# Substitutions in a minibinder against a putative gamma-glutamylcyclotransferase

Target, a putative gamma-glutamylcyclotransferase from Actinomycetes: MTNPTPQVRLARPQALGSARAGGTPITAGADALFVYGTLRFPRILSALLGRVPTGTPATVTGWRTAELKGRPYPGLVAAPGSTASGLLLSGLTAREWRVLDDFEDNEYDLRSLPLDGPVADGAPRSGWAYTWESPDEVRPGNWDPDVFAARVLDTYAARLEAGG

Starting binder: SLLSNKEVRREVSAEVDRFFAAGDPTEAEQQALLDKINAFGKANGKTMQQRLDLLYMVDQGREAAEAQ

Backbone model:
Amino acid sequence: MTNPTPQVRLARPQALGSARAGGTPITAGADALFVYGTLRFPRILSALLGRVPTGTPATVTGWRTAELKGRPYPGLVAAPGSTASGLLLSGLTAREWRVLDDFEDNEYDLRSLPLDGPVADGAPRSGWAYTWESPDEVRPGNWDPDVFAARVLDTYAARLEAGG
Amino acid sequence: SLLSNKEVRREVSAEVDRFFAAGDPTEAEQQALLDKINAFGKANGKTMQQRLDLLYMVDQGREAAEAQ
Repeated sequence: MTNPTPQVRLARPQALGSARAGGTPITAGADALFVYGTLRFPRILSALLGRVPTGTPATVTGWRTAELKGRPYPGLVAAPGSTASGLLLSGLTAREWRVLDDFEDNEYDLRSLPLDGPVADGAPRSGWAYTWESPDEVRPGNWDPDVFAARVLDTYAARLEAGG
Repeated sequence: SLLSNKEVRREVSAEVDRFFAAGDPTEAEQQALLDKINAFGKANGKTMQQRLDLLYMVDQGREAAEAQ
């Protein structure tokens, strides 16, 4: 007999025309988050959560990590033939899911994606991802996490650590 | 009603431009600008990530002013 798995409903609509009442249902502990931008950095995660969740390298084919006009952080956009790289964060509590969702730009949608695999145990894996569905602000180039880390991360994280 | 992200960004960009056009601001004046911008973002329902972006516009404005 297993203990009930906590559910959390995030207010954010699911992508592609779903304005779901009650938000996006997440099963804390079982559902994982694919991060490709600011949340891939341990300092940002530590500032938001007080810990660095377990993250494993992951990719998703059919998507790219795009630069967004006027923002130092990226968006995950559909791009046939492309692959986006990131980390799959696991073991997030219901509180942690809400903290990350409250942090993220409210113009992101949230979508469950099949990740590239198989995994070592043969089961396909999936992850929720913050996707940028609107084309208006998407640049043709891909976002570079090393440039962000070198130029932006320290200031960004320090302000987040100070509580805004 | 709350301002859109585009409207908030436009207002912040204009404020940053005015701020640095006025000369060499003190550290206290820069902090006051950051506090004002953060409060403006909060008042308009912007998330922490969106507000960090607005504050980063101050860094960009300072760098642009120093390059002149």

All structures and changes in binding described here came from computation, not measurement.

## G45A + Q50R + E63D

In the starting binder, the first parent sequence, loop residue Gly45 grazed target Asn106, Gln50 hydrogen-bonded to target Asp105 and Asn106, and Glu63 had no lasting contact. This candidate was predicted to destabilize the complex severely. Arg50 formed salt bridges with target Asp105 and Glu107 but also approached the positively charged Arg71, while binder Asn5 lost its hydrogen bond to Glu107. The new ion pairs may have displaced a better-fitting neutral network.

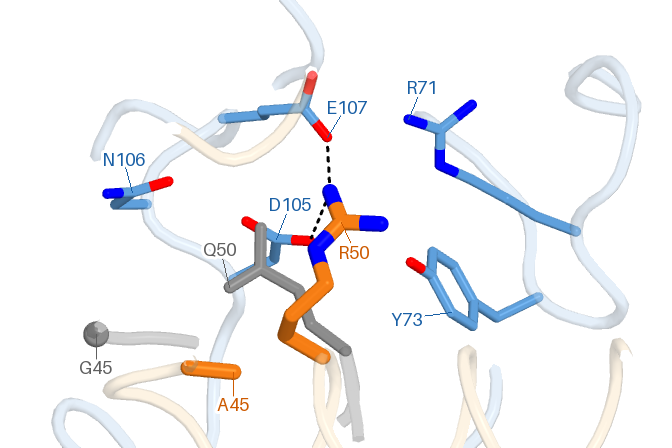
Q50R and G45A near target Arg71, Asp105, Asn106 and Glu107, with old side chains in gray, new ones in orange and target residues in blue. Throughout, dashed lines are the polar contacts of just the one model drawn; the description keeps to bonds found in a majority of the models.

## L34I + Q50A + E63T

Binder Leu34, in helix 2, rested against target Arg159; it was replaced along with the hydrogen-bonding Gln50 and the unengaged Glu63. The combination was predicted to be highly deleterious. Ile34 hardly reached Arg159, and Ala50 only brushed target Asp105. Either loss could have mattered, since alanine offers no side-chain hydrogen bonds.

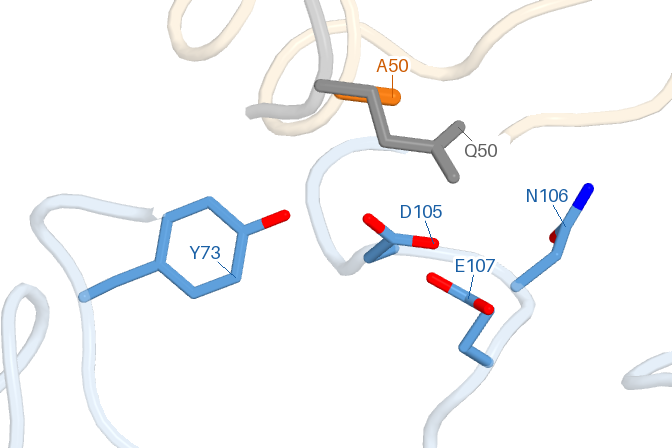
Q50A beside target Asp105, Asn106 and Glu107.

## G45P + Q49L + L52Y

Besides Gly45, this candidate altered the center of the interface in helix 3. Binder Gln49 hydrogen-bonded to target Thr38 and the backbone of Phe103 and Asp105, while Leu52 nestled against target Tyr156, Arg159 and Leu160. The substitutions were predicted to be very harmful, and no reliable binding geometry emerged. A stiffened loop, a missing amide and an oversized ring were all plausible causes.

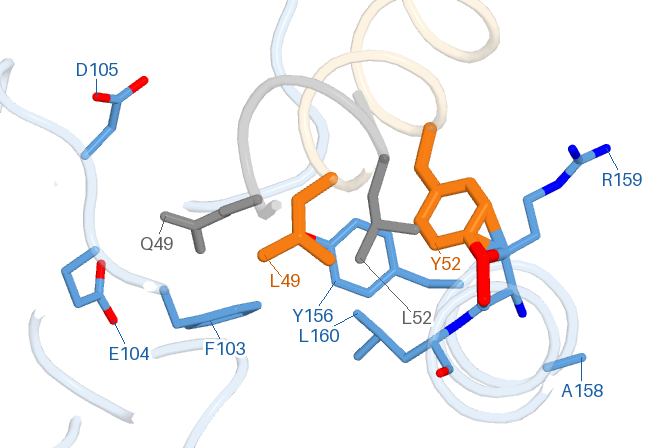
Q49L and L52Y among target Phe103, Asp105, Tyr156, Arg159 and Leu160.

## L55V

Binder Leu55 lay against target Arg159. Shortening it to valine was predicted to destabilize the complex greatly. Val55 still touched the arginine, but binder Leu34 no longer did, and binder Asp59 lost its salt bridge to it. Leucine probably helped hold this flexible side chain where its other partners could reach it.

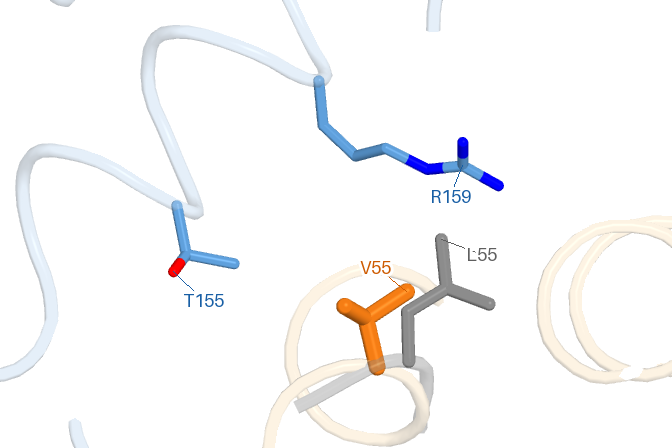
L55V next to target Thr155 and Arg159.

## N5D

In helix 1, binder Asn5 hydrogen-bonded to target Glu107. Aspartate in its place was predicted to be deleterious. It gained a salt bridge with target Arg71 but sat near the acidic Asp105 and Glu107. Trading a hydrogen-bond donor for a repelled carboxylate apparently cost more than the bridge returned.

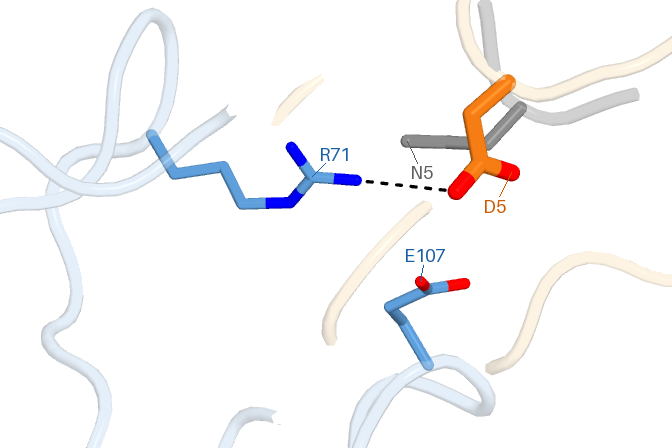
N5D with target Arg71 and Glu107.

## Q50V + L55W + D59E

Binder Gln50 bonded to target Asp105 and Asn106, while Leu55 and Asp59 both engaged target Arg159. Replacing them together was predicted to do great harm. Val50 kept only nonpolar contact with Asp105, Trp55 spread across target Thr155 and Arg159, and Glu59 found no stable partner. The larger ring seemingly could not offset the lost polar interactions.

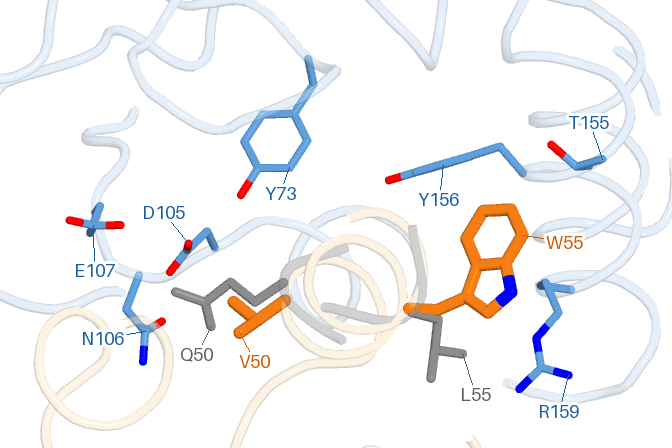
Q50V and L55W near target Asp105, Asn106, Thr155 and Arg159.

## Q49M + L52M + D53E

This candidate changed the central Gln49 and Leu52 along with binder Asp53, which leaned on target Arg71, Pro72 and Tyr73. It was predicted to be strongly destabilizing. The binder shifted, with Met49 reaching target Tyr108, Met52 moving toward Thr38 and Pro72, and Glu53 pairing with Arg71. Helix 2 gained bonds to target Arg159, but the hydrogen bonds at position 49 vanished, as did those from helix 1 to target Gly70 and Glu107. The longer side chains may have forced a poorer fit.

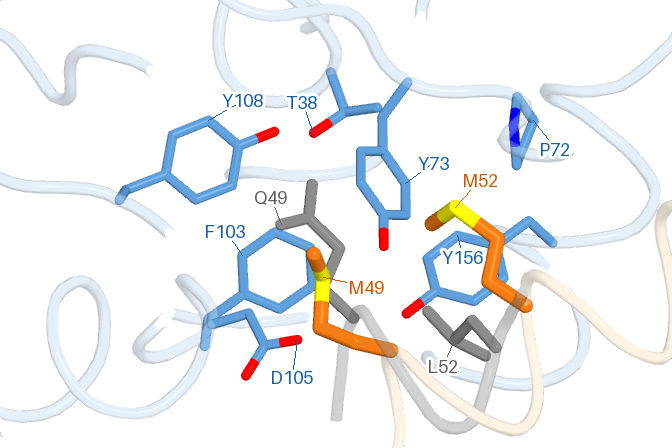
Q49M and L52M amid target Thr38, Pro72, Tyr73, Phe103, Tyr108 and Tyr156.

## N38S + Q49Y + L52V

Binder Asn38, which hydrogen-bonded to the backbone of target Gly164, was substituted together with Gln49 and Leu52. A deleterious effect was predicted, and the binder again moved. Ser38 scarcely met Gly164, Tyr49 settled against target Leu48, Asp102, Phe103 and Leu160, and Val52 retained leucine's partners. Aromatic packing perhaps compensated only partly for the missing hydrogen bonds.

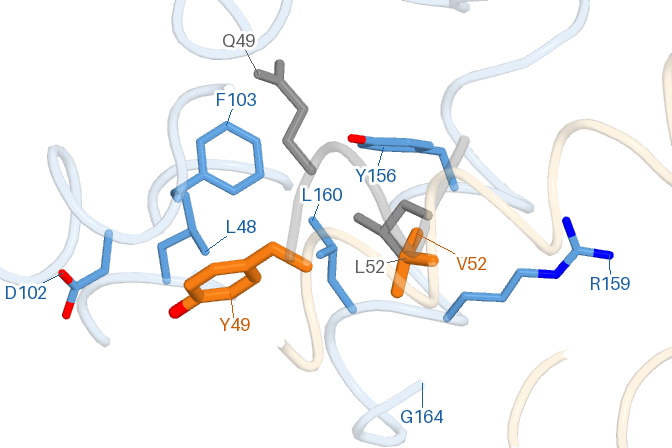
Q49Y and L52V near target Leu48, Asp102, Phe103, Tyr156 and Leu160.

## N5F

Here phenylalanine replaced binder Asn5, the hydrogen-bond partner of target Glu107. The substitution was predicted to be severely harmful and left no dependable model of the complex. Like aspartate, phenylalanine cannot donate a side-chain hydrogen bond, and its bulky ring probably suited this charged patch poorly.

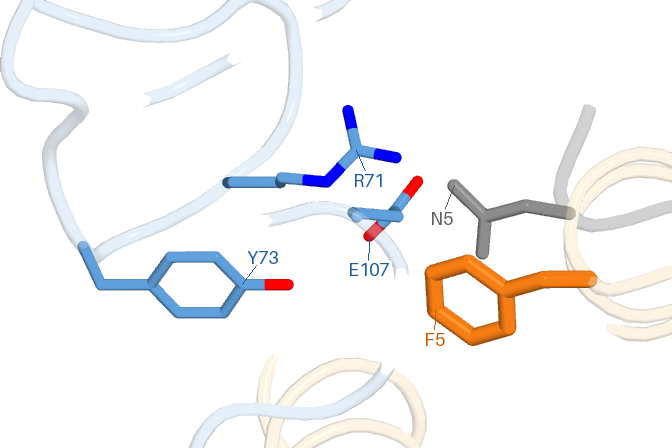
N5F near target Arg71, Tyr73 and Glu107.

## M48Q

Binder Met48, at the start of helix 3, contacted target Phe103 and Leu160. Glutamine was predicted to stabilize the complex, and this candidate became the parent sequence. Gln48 touched the same residues, so the contacts did not explain the gain. Its unbranched chain may have preserved the packing while presenting a polar tip to water.

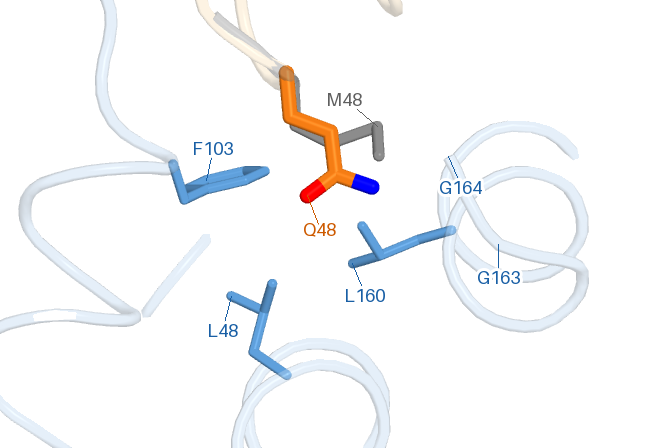
M48Q beside target Leu48, Phe103 and Leu160.

## D53N + Y56F + D59N

Binder Asp53 adjoined the target's Arg71–Tyr73 loop, Tyr56 touched target Pro72 and Val152, and Asp59 paired with Arg159. These conservative substitutions were together predicted to be harmful. Asn53 bonded to the backbone of target Gly70, and binder Lys6 gained a salt bridge with target Glu137. However, Phe56 lost Pro72 and Asn59 held Arg159 by only a neutral hydrogen bond, which may have outweighed those gains.

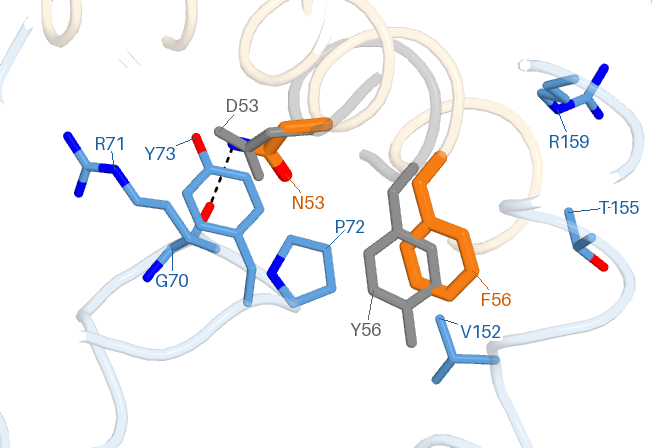
D53N and Y56F near target Gly70, Arg71, Pro72 and Val152.

## N5E + Q48V + D59E

In the parent sequence, Asn5 bonded to target Glu107, Gln48 met target Phe103 and Leu160, and Asp59 bridged to target Arg159. Changing all three was predicted to be highly deleterious, with no trustworthy placement of the binder. Glu5 could have been repelled much as Asp5 seemed to be, although the branched Val48 or longer Glu59 might also have contributed.

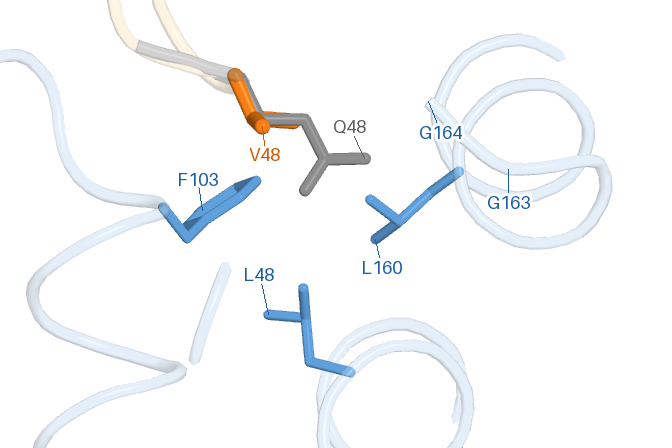
Q48V, overlaid on the parent's pose, with target Leu48, Phe103 and Leu160.

## L52F

This candidate changed only binder Leu52, seated among target Tyr156, Arg159 and Leu160. Phenylalanine was predicted to destabilize the complex sharply. As in the candidate containing Tyr52, no credible bound arrangement was found, suggesting that the pocket had too little room for an aromatic ring.

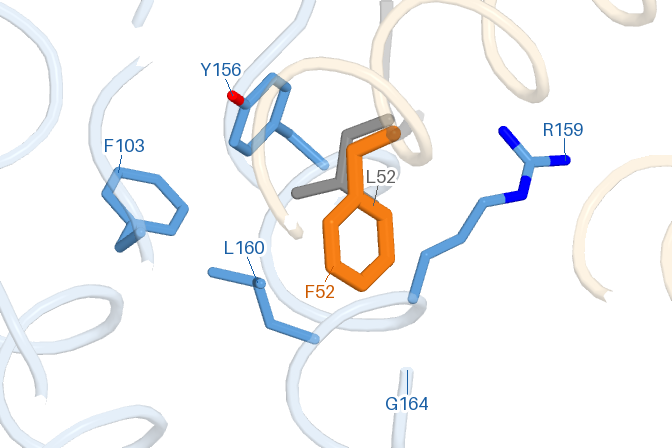
L52F among target Phe103, Tyr156, Arg159 and Leu160.

## M57L

Binder Met57, in helix 3, made no persistent contact with the target. Leucine there was predicted to be harmful. It made none either, so the interface offered no explanation.

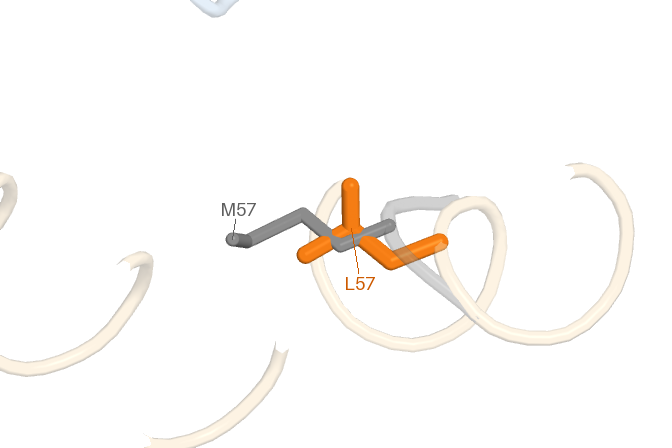
M57L, with no target residue near enough to show.

## S1M

The binder's N-terminal Ser1 was likewise free of lasting target contacts. Methionine was predicted to be deleterious. Met1 also stayed clear, but binder Lys6 lost a salt bridge with target Asp136, possibly through a small adjustment of helix 1.

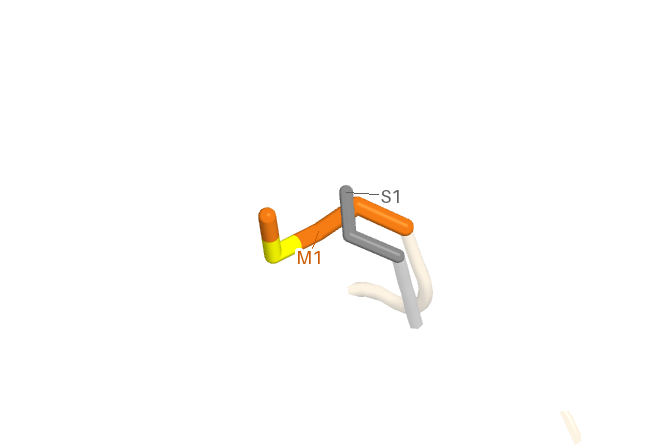
S1M, with no target residue in range.

## S1M + D53G + M57L

The two preceding substitutions, both at unengaged positions, were combined with removal of the binder's Asp53 side chain, which abutted target Arg71, Pro72 and Tyr73. This candidate was predicted to stabilize the complex greatly and became the parent sequence.

Gly53 only skimmed the target loop, Leu57 grazed its Gly70, and Met1 remained unengaged. Binder Arg9 gained a hydrogen bond to the backbone of target Lys69 and contact with Arg71, while binder Asn5 added a bond to target Asn106. Glycine may have let the loop settle closer to the binder. Because the other substitutions were each predicted to be harmful alone, D53G was the likeliest source of the gain, but it was never tested separately and may have depended on them.

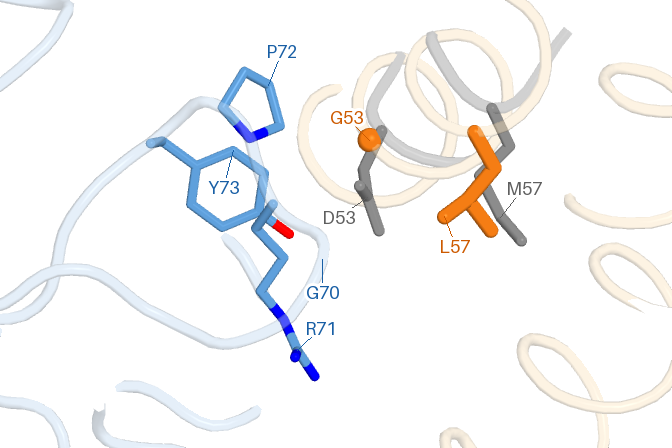
D53G and M57L beside target Gly70, Arg71, Pro72 and Tyr73.

## The resulting binder

The best design carried S1M + M48Q + D53G + M57L. Its interface was modelled with confidence, and it was predicted to bind far better than the starting binder.

Final sequence: MLLSNKEVRREVSAEVDRFFAAGDPTEAEQQALLDKINAFGKANGKTQQQRLGLLYLVDQGREAAEAQ

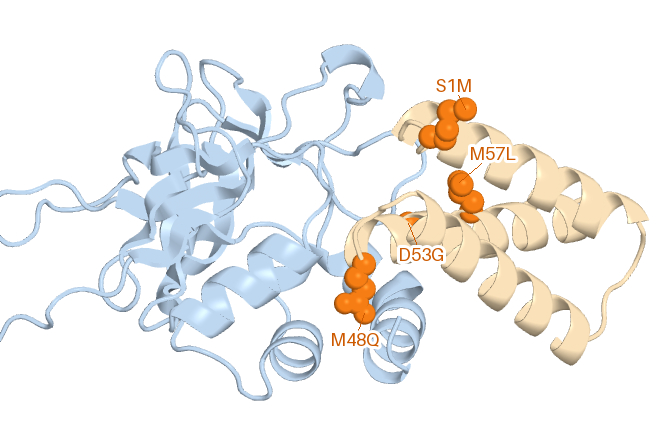
The whole final complex, with the target in pale blue, the binder in pale orange and the substituted side chains as orange spheres.

## What the target favored

The predictions favored an interface built on helix 3 and supported by helix 1. Along the target's Phe103–Glu107 stretch, they preferred neutral hydrogen-bonding side chains at binder Asn5, Gln49 and Gln50, although the glutamines were only ever replaced alongside other residues. Against the target's Tyr156–Leu160 helix, they favored leucine at binder positions 52 and 55, with Asp59 pairing with target Arg159. Glutamine was preferred to methionine at binder position 48. Facing the target's Lys69–Tyr73 loop, the best arrangement had Gly53, accompanied by Met1 and Leu57, with Tyr56 lying against the loop and Arg9 bonding to its backbone.

The predictions disfavored an acid or aromatic ring at binder position 5, an aromatic ring at 52 and valine at 55. Candidates that replaced Asp59 also fared poorly, as did those that gained salt bridges at the expense of existing hydrogen bonds.